# Fitting a Minibinder to the Helical Flank of an FMN Reductase

A glutamate stands out on one helix of this FMN reductase from Beutenbergiaceae, a long, charged side chain among small alanines and a valine. That helix and its neighbors are the site for our 64-residue minibinder.

Target sequence (possibly a single domain): MSVVVLSGNPRVGSRTSAVALELARALVAAGVPGGAGDPAGDGEIVAVELADLAGEVLTGGAATTAAREVVAGASLLVVATPVYKGAYTGLLKAFLDTYAEGELGGVPTVALVIAGKDGHLHAGETHLRPVLLEVGAALPAPALALPQRLVGEHAGVLEEWVGRYGALLTASSRAVTSPVAVPA

Starting binder: MSKVERIFKALEKIEKELEKGKPKENKILLRLLEALFKMFKNSDDPEEQEVVKTIKKIYDKYKN

A model of the two together, with the target as the first chain:
């Protein structure tokens, strides 16, 4: 089981991806399993860049098929997107539309949105959470909403958020990665 | 369809696409094969270990 970062930005190597990876590393450092068997910690964080899939996501190509299985197999999923049109990218929605209702099976998930306008900081809760819930993600923590103007100066924002919710996400992720004992 | 059956079907589709020899697409596919390998490499389920063996076979064939 791995920590997976899913970036909905239409550009490979975006700041969305970078912030999402930083958040994933901070959660692993806080105790989320995904590098627990490896002292290096981040050797088990997997990134899926939806920009790589833009040419095939609507037709169900081989890379899209593989990415669906990677995302569905996460022990913790970070879904990160810039806010487009008050919500999220069309590319992210197209990928999420490939899942049947409930298909993610309760994967513990963090929504991360990067908003150019403060009036859009609610998009993670208002628009992204409902879609993630529909496809079967579990979202035990509030979305992390980051103003775009703070990118590059966001370490404190991540640290505060992880301090508040890291233990909850660690517990949620461990419940997925641990064998369930059969009751006596 | 079980999770393992879905993954084997995905691997068939990936191998067919790799055979076309498109460098940019193959780089993406190989990265996704690595991701799937990491997810299953420590499983003690025999079917999931067959997934691991299949991933490694495909990856080794096309990694260059």
């Amino acid at each position: 089981m791995s920590v997976v970062v899913l970036s909905g930005n239409p550009r490979v190597g975006s700041r969305t991806s970078a912030v999402a990876l930083e958040l994933a590393r901070a959660l692993v450092a806080a105790g989320v399993p995904g590098g627990a068997g490896d002292p290096a910690g981040d050797g088990e964080i997997v990134a899926v860049e939806l920009a790589d899939l833009a040419g095939e996501v609507l037709t169900g190509g081989a890379a899209t098929t593989a990415a669906r299985e990677v995302v569905a197999g996460a022990s913790l999923l970070v879904v990160a997107t810039p806010v487009y049109k008050g919500a999220y990218t069309g590319l992210l929605k197209a990928f999420l539309d490939t899942y049947a209702e409930g298909e993610l099976g309760g994967v513990p998930t963090v929504a991360l949105v990067i908003a150019g306008k403060d009036g859009h900081l609610h998009a993670g809760e208002t628009h992204l959470r409902p879609v993630l819930l529909e496809v079967g993600a579990a979202l035990p923590a509030p979305a992390l909403a980051l103003p775009q103007r703070l990118v590059g100066e966001h370490a404190g924002v991540l640290e505060e958020w992880v301090g508040r919710y890291g233990a909850l996400l660690t517990a949620s992720s461990r419940a997925v990665t641990s064998p369930v004992a059969v009751p006596a | 369809m079980s999770k393992v059956e879905r993954i084997f079907k995905a691997l068939e589709k990936i191998e067919k696409e790799l055979e076309k020899g498109k460098p940019k697409e193959n780089k993406i596919l190989l990265r996704l094969l690595e991701a799937l390998f990491k997810m299953f490499k420590n499983s003690d389920d025999p079917e999931e270990q067959e997934v691991v063996k299949t991933i490694k076979k495909i990856y080794d064939k096309y990694k260059n």

The glutamate is the target's E69. The binder's first helix meets it with R6 and I7, while the second lays L29, L32, A35 and L36 across the target's A62, A63, A66, A67 and V70.

All structures and outcomes here come from computer predictions, and none is measured. Each mutant is compared with the parent sequence, the best design so far. Changes always refer to binder residues.

## Along the target helix

Problem: Would you keep the R6M and L32I mutant or drop it?

Solution: Drop it; predicted binding suffers. Methionine cannot replace R6's salt bridge to the target's E69, and I32 loses leucine's contact with the target's A67. Either loss could matter, and new contacts from the binder's A10 do not compensate.

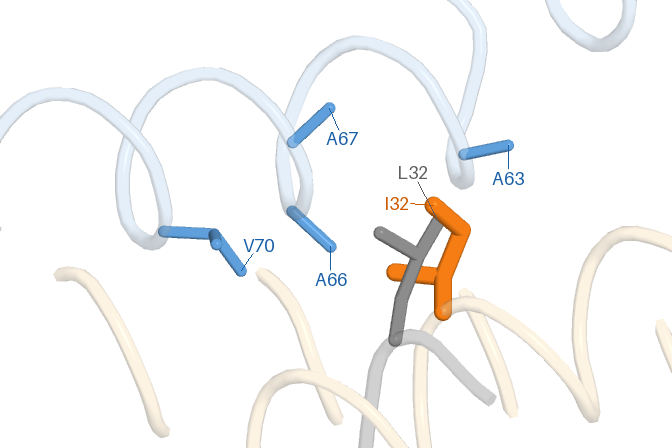
L32I near the target's A63, A66, A67 and V70, with the old side chain gray, the new one orange and target residues blue. In every panel, a dashed line is a polar contact in that particular model; only those that persist from model to model count as bonds in the text.

Problem: Do R6Y, K13R and I28R make this binder stickier?

Solution: No, far less sticky in the prediction, which finds no reliable placement for it. In the parent, R6 pairs with the target's E69, K13 hydrogen-bonds to its G60 backbone, and I28 rests against its D52. We cannot tell which disruption matters most.

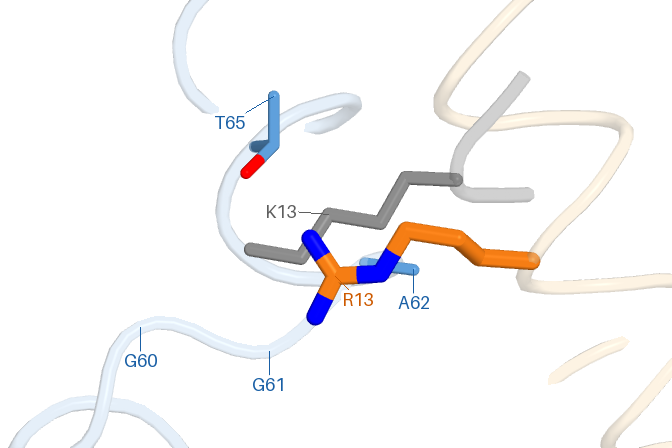
K13R beside the target's G60, A62 and T65.

Problem: What would you expect from I7V and I14V?

Solution: Expect stronger binding, probably. Both changes shorten a side chain on the first helix. V7 still touches the target's E69, V14 shifts from its A66 to A62, and the binder's A10 gains contact with T65. Smaller side chains may let the helices sit closer. This mutant becomes the parent sequence.

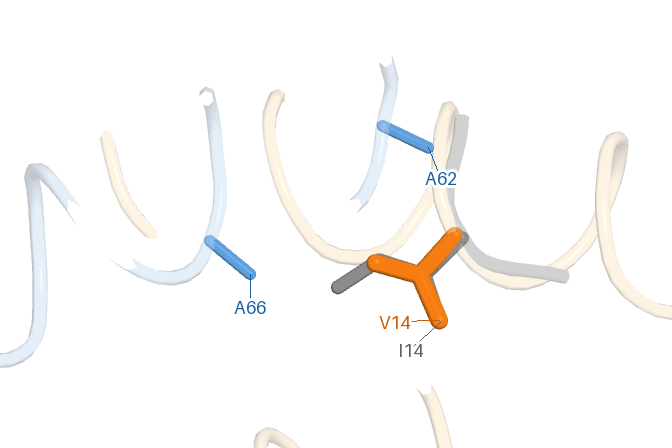
I14V beside the target's A62 and A66.

## The alanine patch and its borders

Problem: Do L32Y, E34R and K61R strengthen or weaken the complex?

Solution: They are predicted to do neither, so the parent stays. Y32 keeps leucine's contacts and adds the target's V48 and V70, but the binder's M39 loses its backbone hydrogen bond to the target's M1. Positions 34 and 61 make no lasting contact before or after.

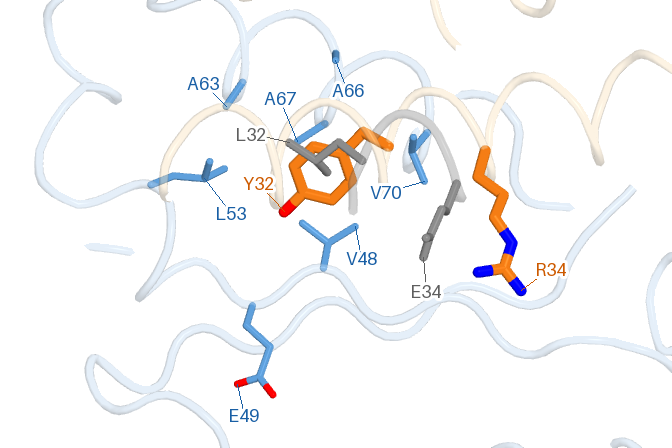
L32Y and E34R, with the target's V48, A63, A66, A67 and V70.

Problem: Are K13Y, L29Y and A35K a help, a hindrance or neither?

Solution: A predicted hindrance. The binder moves to another surface, where both tyrosines hydrogen-bond to the target's R129. The original residues fit against the target's A62, A63 and V70, so the bulkier replacements may not suit that face.

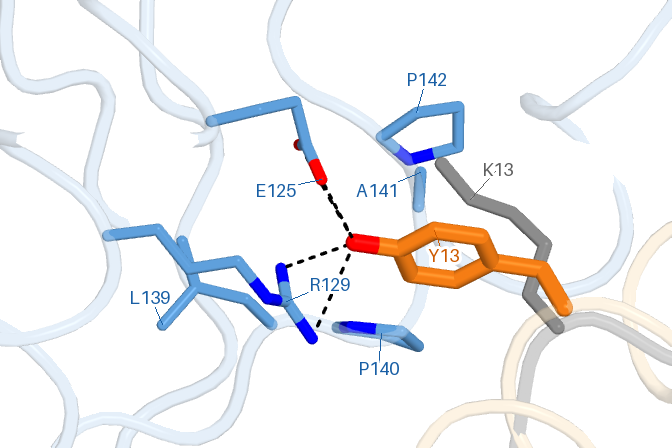
K13Y near the target's E125, R129 and P140, with the parent overlaid on the mutant's pose.

Problem: Would you keep or drop R6K with K38S?

Solution: Either way; computed binding doesn't shift, and the parent stays. K6 still touches the target's E69 but forms its salt bridge with E103. S38 gives up lysine's contact with the target's V46, which appears dispensable.

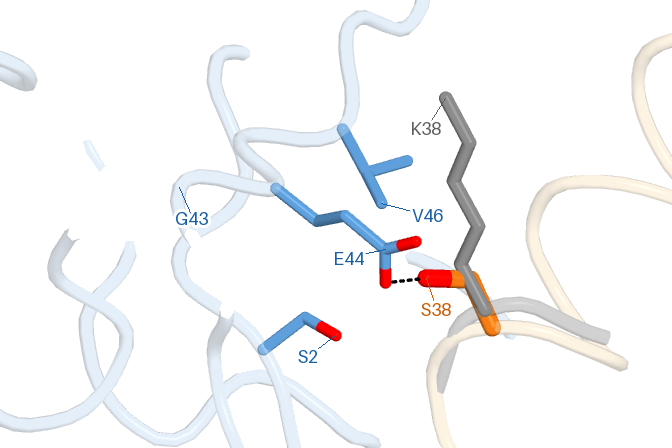
K38S near the target's S2, E44 and V46.

Problem: Do L32R, A35Q and K41E make the binder stickier?

Solution: No, it is predicted to be much less sticky. R32 brings a charge into the nonpolar patch and loses the target's A63, while E41 gives up a salt bridge to the target's E44. Q35 gains a hydrogen bond to the target's A47 backbone, apparently too little to offset them.

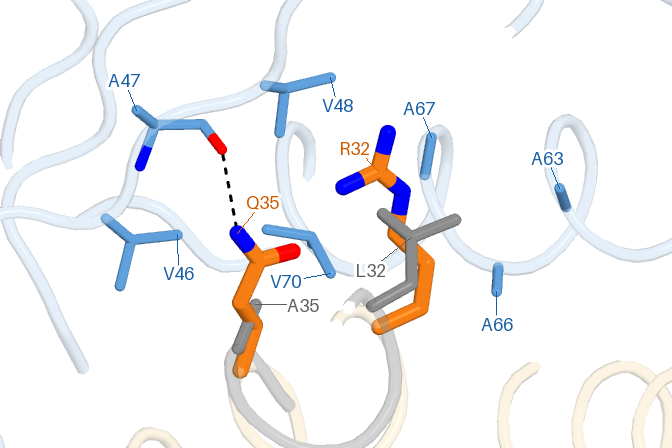
L32R and A35Q against the target's V46, A47, A66, A67 and V70.

Problem: What would you expect from V14I, L32N and L36M?

Solution: Expect far weaker binding, likely; no convincing pose emerges. I14 is already tolerated in the starting binder, so suspicion falls on the leucines. Polar asparagine seems especially ill-suited to covering the target's A63, A66 and A67.

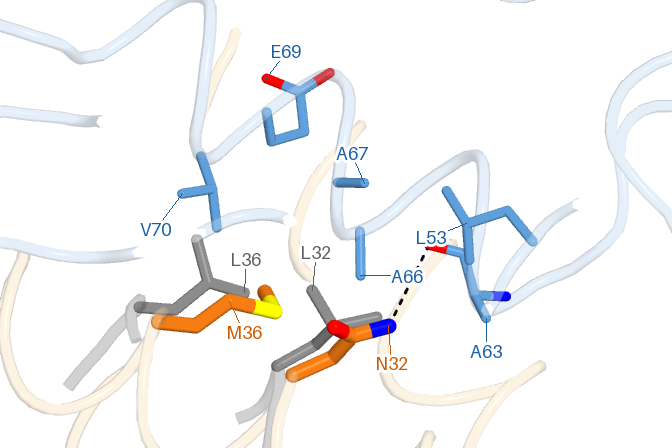
L32N and L36M, with the target's A63, A66, A67, E69 and V70.

## The acidic rim

Problem: Do L36F and K38E strengthen or weaken the complex?

Solution: They weaken it in the model. F36 keeps leucine's contacts with the target's E69 and V70 and adds A66. E38, however, places a negative charge near the target's E44, making repulsion the likelier cause.

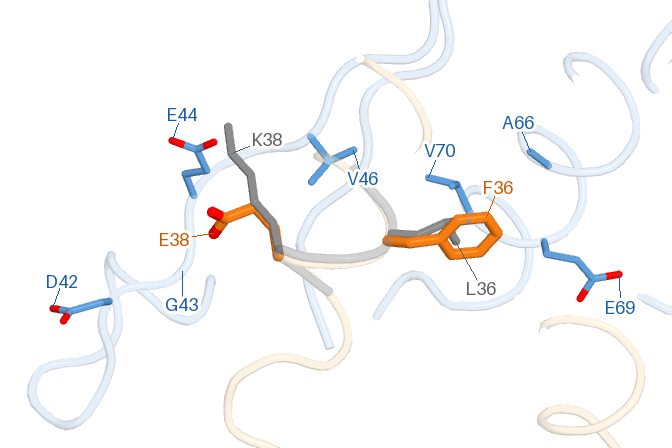
K38E and L36F near the target's E44, V46, A66, E69 and V70.

Problem: What is your verdict on L29Q with R31K?

Solution: A hindrance to predicted binding. K31 preserves the salt bridge to the target's D52, but Q29 only grazes the A62 and A63 that leucine covers. That lost nonpolar contact is the more plausible cost.

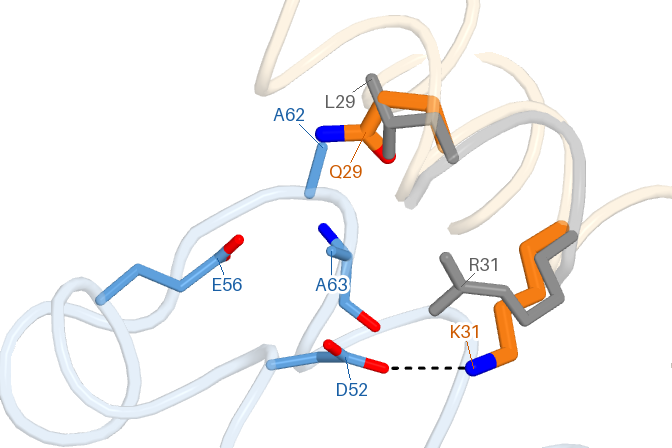
L29Q and R31K near the target's D52, A62 and A63.

Problem: Would you keep or drop V7I, I28F and L29W?

Solution: Drop them; predicted binding suffers badly, with no dependable pose. I7 merely restores a starting residue. The two large rings may crowd the space beside the target's D52, A62 and A63.

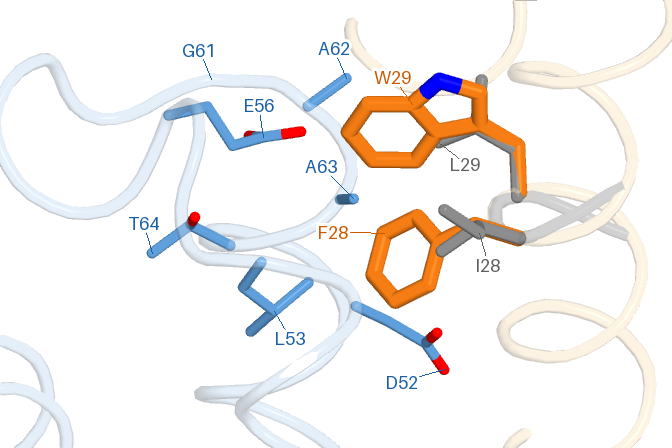
I28F and L29W near the target's D52, A62 and A63, with the mutant overlaid on the parent's pose.

Problem: Do R31V and L32H make the binder stickier?

Solution: No, the model has it less sticky. V31 cannot form arginine's salt bridge to the target's D52, and the more polar H32 retains only A67 from the alanine patch. Both losses may contribute.

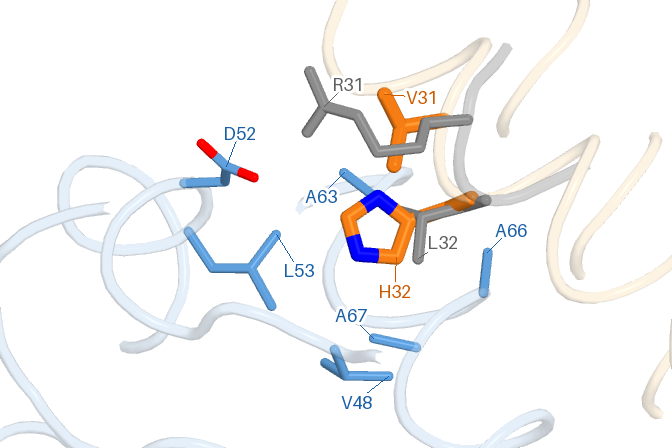
L32H and R31V near the target's D52, A63, A66 and A67.

Problem: What would you expect from R31K and L32F?

Solution: Expect roughly unchanged binding, so the parent stays. K31 keeps the bridge to the target's D52, while F32 trades A66 for the target's V48, D52 and L53. This supports the idea that L29Q is what hurts the earlier R31K mutant.

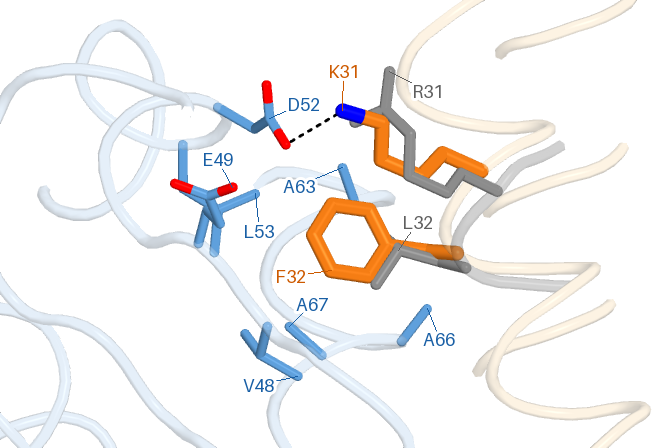
L32F and R31K with the target's V48, D52, L53, A63 and A67.

## Around E69 and V70

Problem: Do K3R, R6K and E25M strengthen or weaken the complex?

Solution: They are predicted to strengthen it, and this mutant becomes the parent. K3 only brushes the target's M1, whereas R3 forms a salt bridge with E69 and hydrogen-bonds to its backbone. K6 turns to the target's E103, and M25 makes only glancing contact. Giving each glutamate a positive partner may explain the gain, though no change is tested alone.

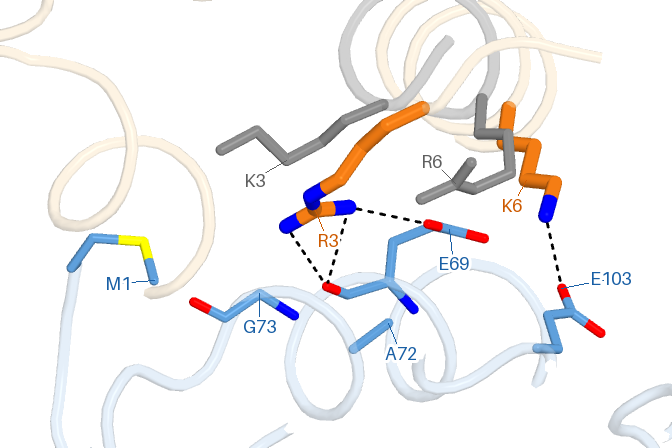
R6K and K3R near the target's M1, E69 and E103.

Problem: Are A10S, E17K and L29N a help, a hindrance or neither?

Solution: A large hindrance, as modelled. S10 and K17 keep their contacts with the target's T65 and A62, respectively. N29 loses A62, and the binder's A35 slips off the target's V46. Polarity at position 29 is again a suspect, though these modest shifts do not fully explain the drop.

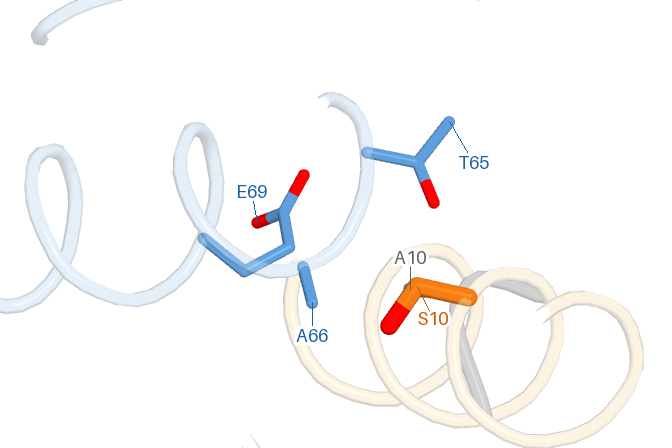
A10S beside the target's T65, A66 and E69.

Problem: Would you keep or drop K13Y with A35W?

Solution: Drop it; computed binding suffers greatly. Y13 loses lysine's hydrogen bond to the target's G60. W35 loses the target's V70, and the binder's M39 no longer bonds to the target's M1. Tryptophan may prop open a spot where alanine fits closely.

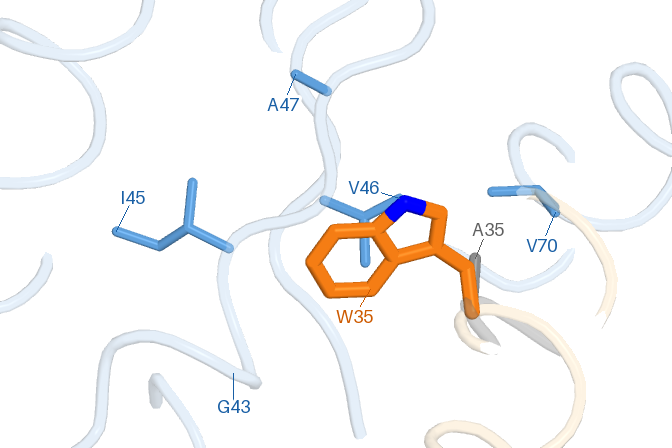
A35W near the target's V46, A47 and V70.

Problem: Do L32Y and L36F make the binder stickier?

Solution: No, about equally sticky in the prediction, so the parent stays. Y32 trades the target's A63 for V48, and F36 adds A66, but the binder's A35 loses the target's V46 and V70. Tolerance of F36 here points to K38E as the earlier liability.

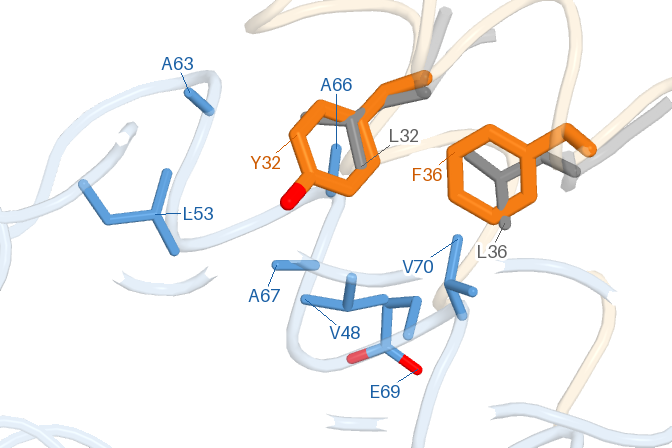
L32Y and L36F against the target's V48, A66, A67, E69 and V70.

## The whole interface

The best design carries K3R, R6K, I7V, I14V and E25M. It is predicted to bind far better than the starting binder, in a confidently modelled pose.

Final binder: MSRVEKVFKALEKVEKELEKGKPKMNKILLRLLEALFKMFKNSDDPEEQEVVKTIKKIYDKYKN

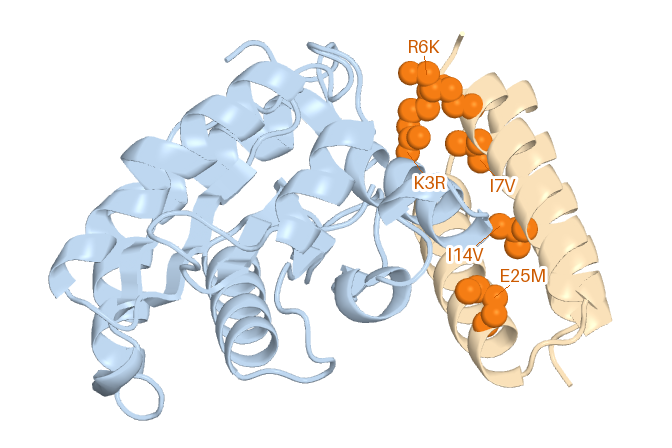
The final complex, with the target pale blue, the binder pale orange and changed side chains as orange spheres.

The predictions favor a close nonpolar fit over the target's A62, A63, A66, A67 and V70. On the binder, that means valines at 7 and 14, leucine at 29, alanine at 35, and M39 beside the target's V70 and M1. Leucine serves well at 32 and 36, where aromatic replacements can be tolerated but show no gain.

Around that core, they favor positive partners for the target's acids: R3 for E69, K6 for E103, and arginine or lysine at 31 for D52. The binder's K13 anchors to the target's G60 backbone, while K38 and K41 face its E44 and D42.

Because the changes come in groups, the warnings are inferences. The models disfavor asparagine, histidine or arginine at 32, polar or bulky replacements at 29, larger residues at 35, tyrosine at 13, and negative charge at 38 or 41.